User: The target is a DUF6922 domain-containing protein from delta proteobacterium NaphS2: MSKRVDVKSIFEPALFWDAQDIDPKRHSQYIIARVLDYGDEKDLRRLREMYSDSHLLEVVQNRRGLLPMTRRFWTLYFGVSSKESR
The starting nanobody is: EVQLQESGGGLVQAGGSLRLSCAASGSTFRFLGSGWYRQAPGKQREVVAVILHNGLTAYVDSVKGRFTISRDNAKNTVYLQMNSLKPEDTAVYYCNVYLEGDGFTEEWGKGTLVTVSS

Predicted structure:
């Protein structure tokens, strides 16, 4: 098991008001979604240090619980075009 | 209820500039995000720029460096400053806002035409 990391010491603690004992490996989709929905640029920078852009984009494209504008914004922000649409 | 009114469109020569405005009126609401979209004749509507409640912005590659989205919170107005316009920017431009009130809603404007001549 990887060395434990205190997620609330990395990100704005208010992002995870509803959880304890957050594991970066097991709860990666939860962490990613919360930061993409509510995080600021500092939270995003830290998120990108922990997870690859491809992992983040997979969450953006596939996770159902994101706020309505999150998928659109983060797709543009990472520079992923709508080239996948035909 | 919230209603959106776009303005600032018109005819402009290539290389010129326009500033589009999207004014929201109606009930009190919490702003979550907004965007500008465009639809050229015979094409599907595409996203141009998006701004989130925390001030982060993003743009489609074809307009980066030329267009700037911004918001005036006191006036509930979102702007799109369009510089170095090209004929391929010709389209009807629509704004939207995503709002939180008794639920989450997305409201759209009626559109404003931008024509860029060579």
């Amino acid at each position: 098991m990887s060395k434990r990391v205190d997620v609330k010491s990395i990100f704005e603690p208010a992002l995870f008001w509803d959880a304890q004992d957050i594991d970066p490996k097991r709860h990666s989709q939860y962490i990613i979604a919360r930061v993409l929905d509510y995080g600021d640029e500092k939270d995003l920078r830290r998120l990108r240090e922990m997870y690859s852009d491809s992992h983040l984009l997979e969450v953006v494209q596939n996770r159902r619980g994101l706020l309505p504008m999150t998928r659109r914004f983060w797709t543009l922000y990472f520079g992923v075009s709508s080239k996948e649409s035909r | 209820e919230v209603q959106l009114q776009e303005s600032g469109g018109g005819l402009v020569q290539a290389g010129g500039s326009l500033r589009l405005s999207c004014a929201a009126s109606g009930s009190t609401f919490r702003f979550l995000g907004s965007g500008w979209y465009r639809q050229a004749p015979g094409k599907q509507r595409e996203v141009v720029a998006v701004i989130l409640h925390n001030g982060l912005t993003a743009y489609v590659d074809s307009v980066k460096g030329r267009f700037t989205i911004s918001r005036d919170n006191a006036k509930n107005t979102v702007y799109l400053q369009m510089n170095s316009l090209k004929p391929e920017d010709t389209a009807v431009y629509y704004c939207n806002v995503y709002l939180e009130g008794d639920g989450f809603t997305e409201e759209w404007g009626k559109g404003t035409l931008v024509t860029v001549s060579s």
Where do they meet?

Reply: On a largely helical, hydrophobic patch of the target. With each chain numbered sequentially, the nanobody's V47, V50, L52, L56 and A58 cover target M69, F73, W74, L76 and Y77, while its N54 hydrogen-bonds to the backbone of target G39. In CDR3, Y98 and F104 lie against target L67, P68 and M69. All structures and effects here are computed, and none is confirmed by experiment.

User: What does the nanobody mutant L52Y+Y59L+Y98N do?

Reply: Predicted binding is weaker, so the start remains the reference. Y52 keeps target F73, adds M69 and T70, and hydrogen-bonds to T70 and the L36 and D37 backbone. N98 loses target P68, and position 59 still only grazes L76. The new bonds may not repay burying a hydroxyl, but no single mutation can be blamed.

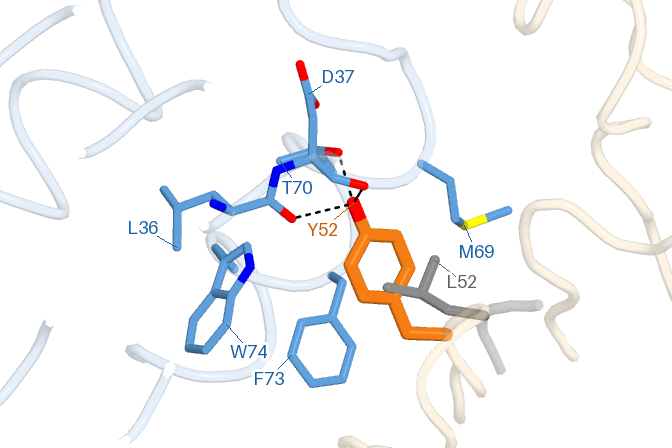
L52Y near target L36, D37, T70 and F73, with the old side chain gray, the new one orange and target residues blue. The close-ups each come from a single predicted structure, whose polar contacts are dashed; the text goes by what most predictions agree on, which may be fewer bonds.

User: And F104Y?

Reply: Predicted binding is essentially unchanged, and F104 stays. Either ring rests on target L67, and the added hydroxyl finds no partner on the target.

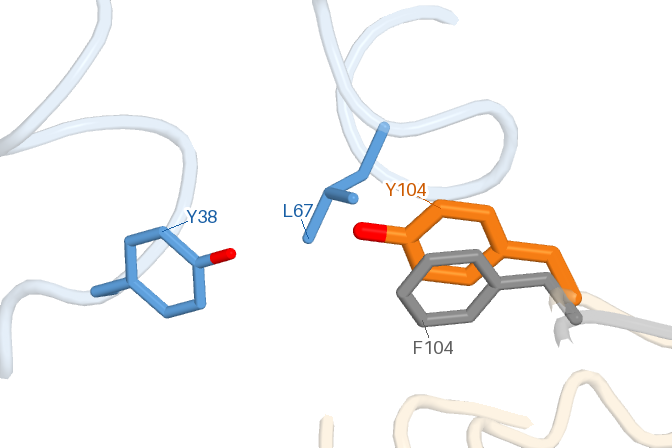
F104Y beside target Y38 and L67.

User: How about L52M+N96Y+F104P?

Reply: This also leaves predicted binding about level, so the reference stands. M52 adds target M69 to its F73 contact, and Y96 reaches M69 and R72, but P104 lets go of L67. Gains and losses may cancel.

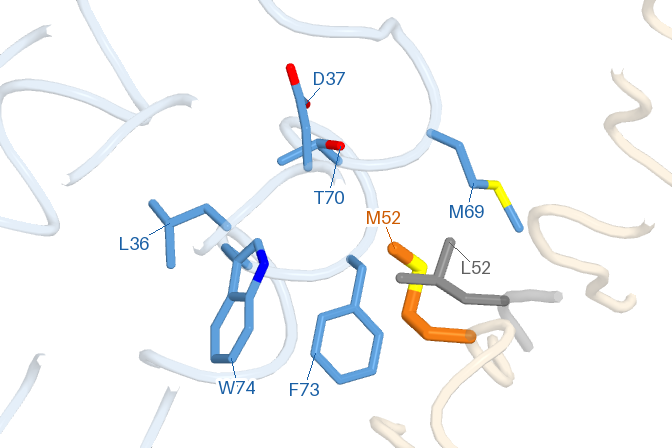
L52M near target M69, T70 and F73.

User: What happens with V50L+N54T+T57S?

Reply: Predicted binding is stronger, and this mutant becomes the reference. In CDR2, the longer L50 keeps target F73 and L76 and trades M69 for R72. T54 gives up the backbone bond to target G39 and sits against D40 and E41. Position 57 remains marginal, and the nanobody's Y98 loses target P68. Leucine may fill the space along the helix better, though the credit belongs to the set.

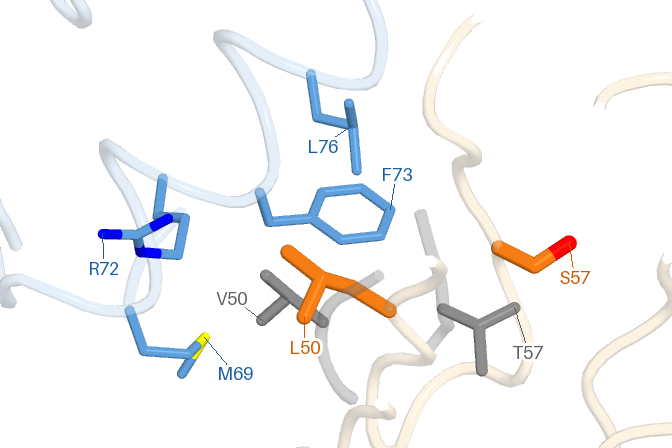
V50L and T57S with target M69, R72, F73 and L76.

User: What about Y98R?

Reply: There is little change in predicted binding, and Y98 stays. Arginine lies on target M69 as tyrosine does, although the nanobody's L52 slips off that residue. Position 98 apparently does not need a ring.

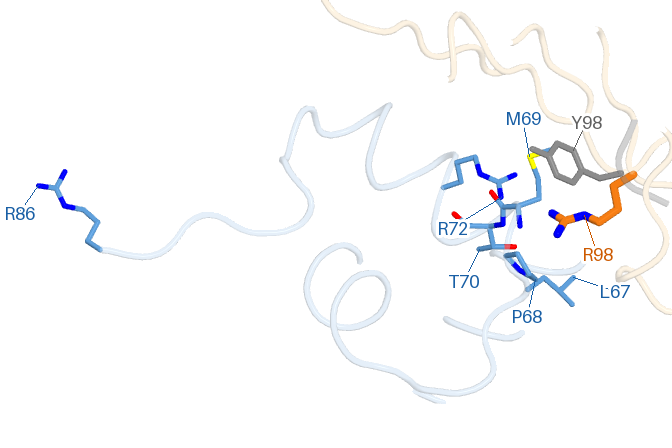
Y98R near target P68, M69 and R72.

User: How does L32F+H53F+A58W fare?

Reply: It has weaker predicted binding and is dropped. F32, in CDR1, gains packing on target Y38 and L67. F53 also meets Y38 but cannot make histidine's hydrogen bond to the G39 backbone. W58 bonds to the backbone of target L76 but loses Y77, and the nanobody's L50 loses L76. The bulky tryptophan may crowd a spot where alanine fits.

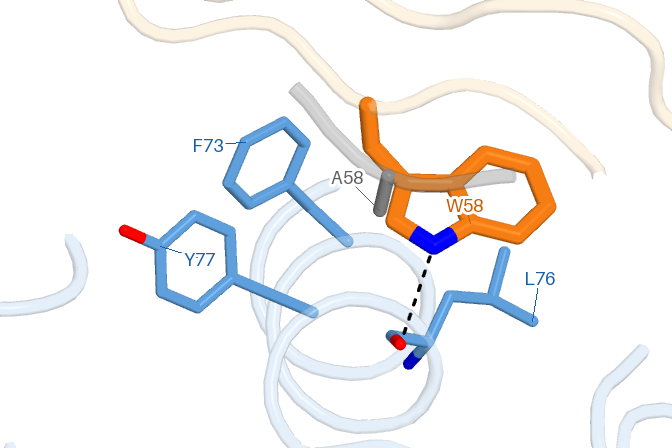
A58W against target F73, L76 and Y77.

User: And G33D+Y98A+E100K?

Reply: Stronger predicted binding makes this the new reference. D33 touches target M69, where glycine has no lasting contact, and A98 still reaches M69, though the nanobody's L52 leaves it. E100 only brushes target Y38, whereas K100 packs against Y38 and L67 and hydrogen-bonds to the D37 backbone. Lysine plausibly suits this acidic stretch better than glutamate, but its share is not isolated.

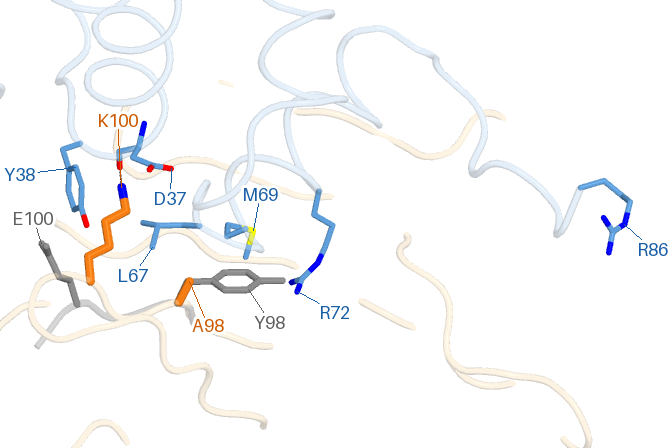
Y98A and E100K with target D37, Y38, L67 and M69.

User: What does D33E+S57D+A58P do?

Reply: Predicted binding is much weaker, so the reference holds. E33 gains target F73 and a salt bridge to R72, D57 loses its faint contacts, and P58 keeps alanine's partners. Elsewhere, the nanobody's L50 loses target M69, its L52 loses W74, and its K100 loses the bond to D37. Proline may distort the strand supporting CDR2, or the acidic groups may sit poorly near the hydrophobic patch.

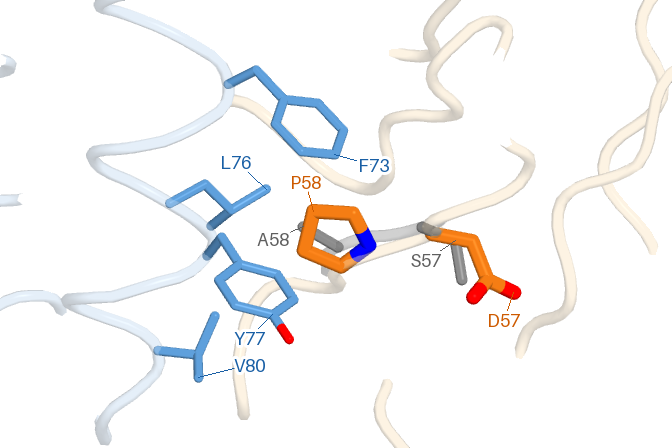
A58P and S57D near target F73, L76 and Y77.

User: What about T54R+L56M+E106N?

Reply: This mutant is dropped, with far weaker predicted binding. The pose shifts: R54 leaves target D40 and E41 for Y38, M56 trades target Y77 for E41, and N106 loses glutamate's salt bridge to target R72. The nanobody's Y37, L52 and H53 also lose contacts with target R72, W74 and G39, respectively. The damage is too widespread to assign to one mutation.

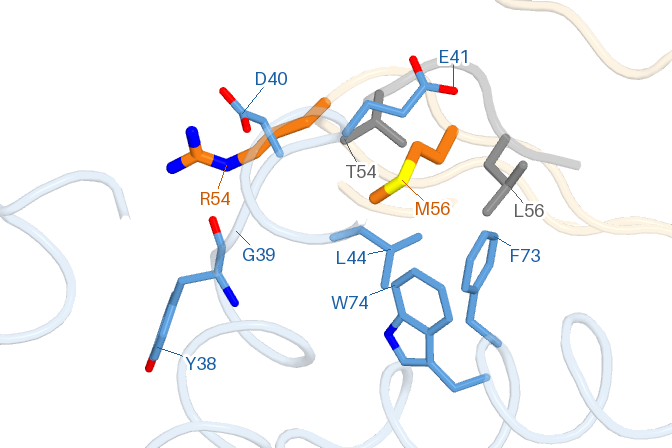
L56M and T54R with target Y38, E41, F73 and W74.

User: And F104T alone?

Reply: Predicted binding holds about steady, and F104 is kept. In this reference the ring covers target L67, P68 and M69, while threonine only skims P68, and the nanobody's K100 loses L67 too. That packing seems to contribute little.

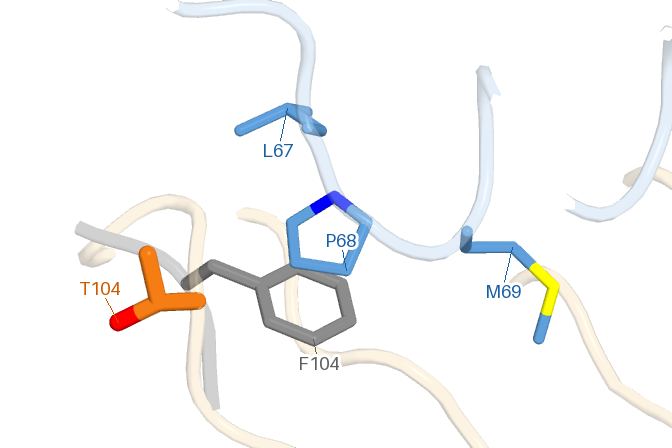
F104T beside target L67, P68 and M69.

User: How about L52F+T54S+F104R?

Reply: Predicted binding weakens, and none of these is kept. F52 adds target M69 and T70, S54 loses E41, and R104 trades M69 for backbone bonds to G65 and L66. Meanwhile, the nanobody's K100 loses target D37 and L67, and its Y37 loses R72. Both mutants with a ring at 52 fare worse, which suggests crowding, though each carries other changes.

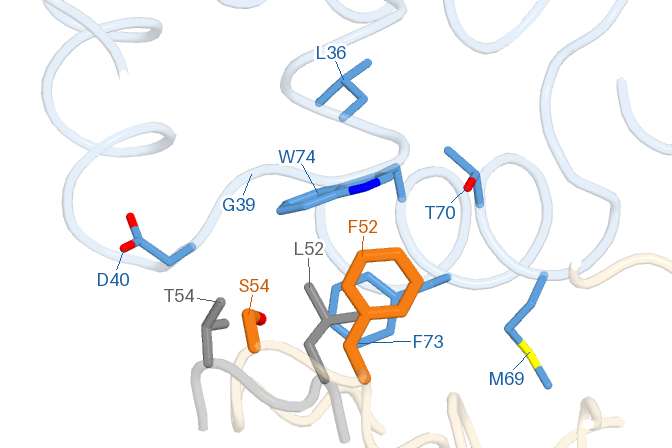
L52F and T54S with target D40, M69, T70 and F73.

User: What does E106V do?

Reply: It gives weaker predicted binding, so E106 stays. Valine cannot form the salt bridge to target R72 and makes no lasting contact, while the nanobody's K100 and F104 both lose target L67. As this is a lone mutation, it is good evidence that the glutamate matters, perhaps also by positioning CDR3.

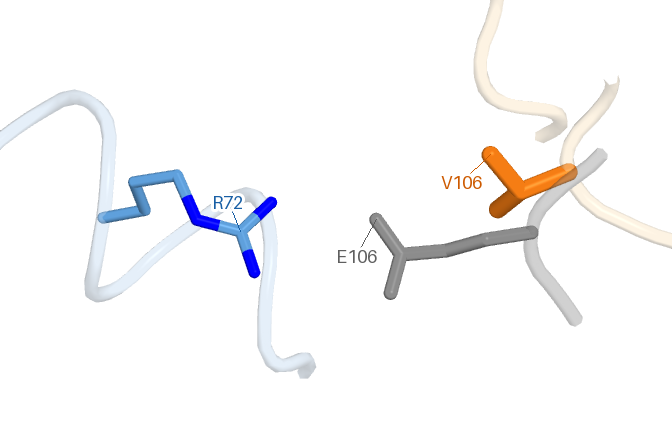
E106V opposite target R72.

User: And D33F+L52D+L56D?

Reply: Predicted binding is far weaker, and the reference is unchanged. F33 spreads over target M69, T70 and F73, but D52 loses W74, and D56 loses Y77 and scarcely reaches F73 and W74. The nanobody's L50 and K100 also shed contacts. Short, charged aspartates are probably poor cover for an aromatic surface, since they give up water without gaining a partner.

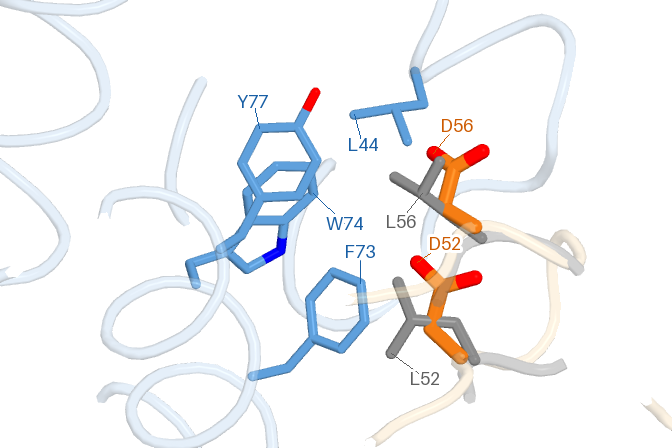
L56D and L52D facing target F73, W74 and Y77.

User: What happens with L50Q+L52Q+Y59N?

Reply: Again predicted binding is much weaker, and the mutant is set aside. Q50 hydrogen-bonds to the backbone of target F73 but loses M69 and R72, and the nanobody's Y37 loses R72 as well. Q52 keeps leucine's partners, and position 59 stays peripheral. Even uncharged polar groups seem costly here, despite reaching much of the same surface.

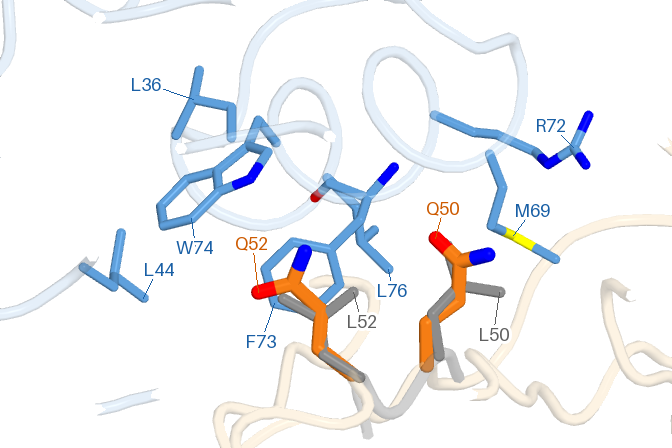
L50Q and L52Q with target M69, R72, F73 and W74.

User: How does T54L fare?

Reply: Predicted binding is about the same, so T54 remains. Leucine keeps target D40 and E41 and adds L44, but the nanobody's H53 loses its bond to target G39 and its Y37 loses packing on R72. These effects may offset each other.

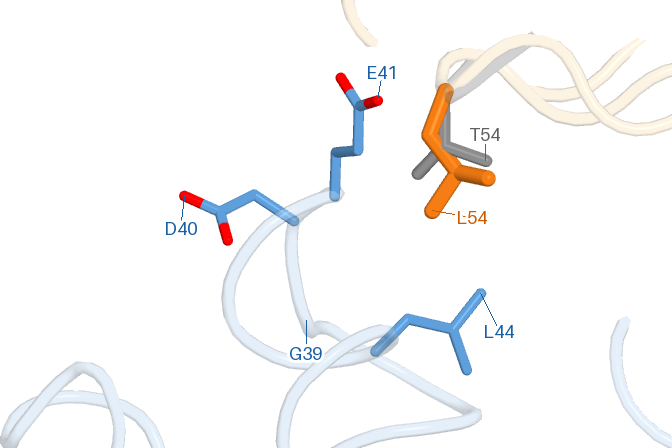
T54L near target D40, E41 and L44.

User: What does F104Y do on the current reference?

Reply: Here predicted binding is stronger, and the mutant becomes the reference. Tyrosine keeps the packing on target L67, P68 and M69 and adds a hydrogen bond to the M69 backbone. On the starting nanobody, the same mutation reaches only L67 and changes little. The intervening mutations probably place the ring where its hydroxyl has a partner.

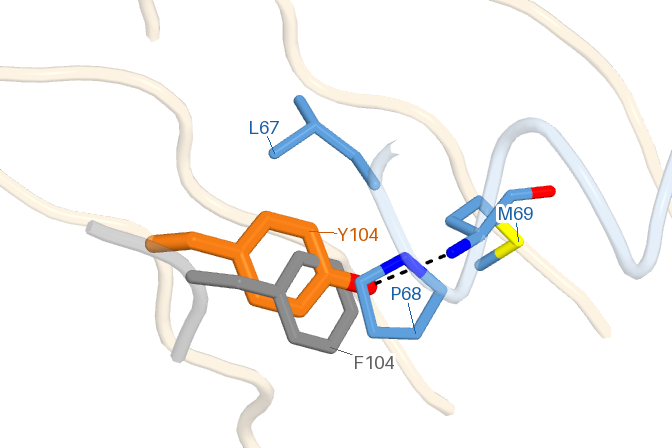
F104Y against target L67, P68 and M69.

User: And L56F+S57T+G103P?

Reply: Predicted binding hardly moves, so the reference stays. F56 keeps target F73, W74 and Y77 and adds L44, T57 remains marginal, and position 103 still has no lasting target contact. A larger hydrophobic residue appears tolerated at 56, without evident benefit.

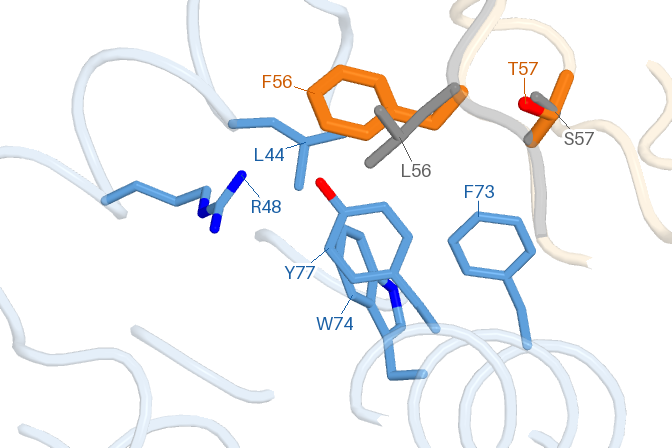
L56F and S57T with target L44, F73, W74 and Y77.

User: Which design is best overall?

Reply: The one carrying G33D+V50L+N54T+T57S+Y98A+E100K+F104Y, with much stronger predicted binding than the start and a confidently modelled interface: EVQLQESGGGLVQAGGSLRLSCAASGSTFRFLDSGWYRQAPGKQREVVALILHTGLSAYVDSVKGRFTISRDNAKNTVYLQMNSLKPEDTAVYYCNVALKGDGYTEEWGKGTLVTVSS

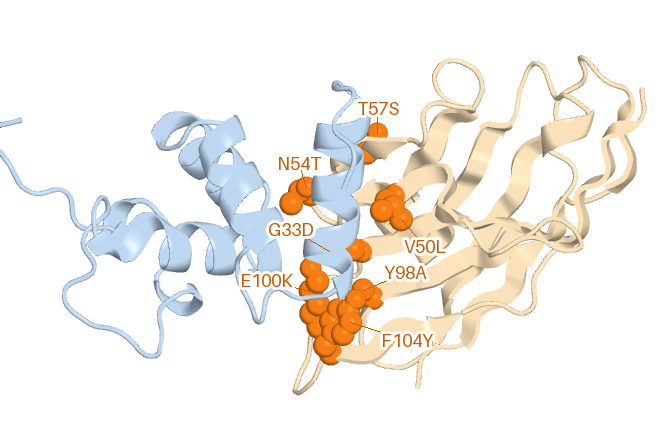
The whole final complex, with the target pale blue, the nanobody pale orange and side chains that differ from the start as orange spheres.

User: So what does this target want from a binder?

Reply: The predictions favor hydrophobic cover over target M69, F73, W74, L76 and Y77, supplied by the nanobody's V47, leucines at 50, 52 and 56, and a small alanine at 58. Around that core they favor well-placed polar partners. The best supported by single mutations are E106, pairing with target R72, and Y104, bonding to the target's M69 backbone once the surroundings allow it. The nanobody's Y37 also holds target R72, and its K100 and H53 bond to the target backbone at D37 and G39, though their contributions are not isolated. Nanobody positions 54 and 98 tolerate some variety.

The predictions disfavor removing the acid at 106. They also disfavor mutants with polar or charged replacements for the core leucines, rings at 52, or tryptophan or proline at 58, although that evidence comes from combined mutations. A new contact is a poor guide by itself, especially when established ones are lost with it.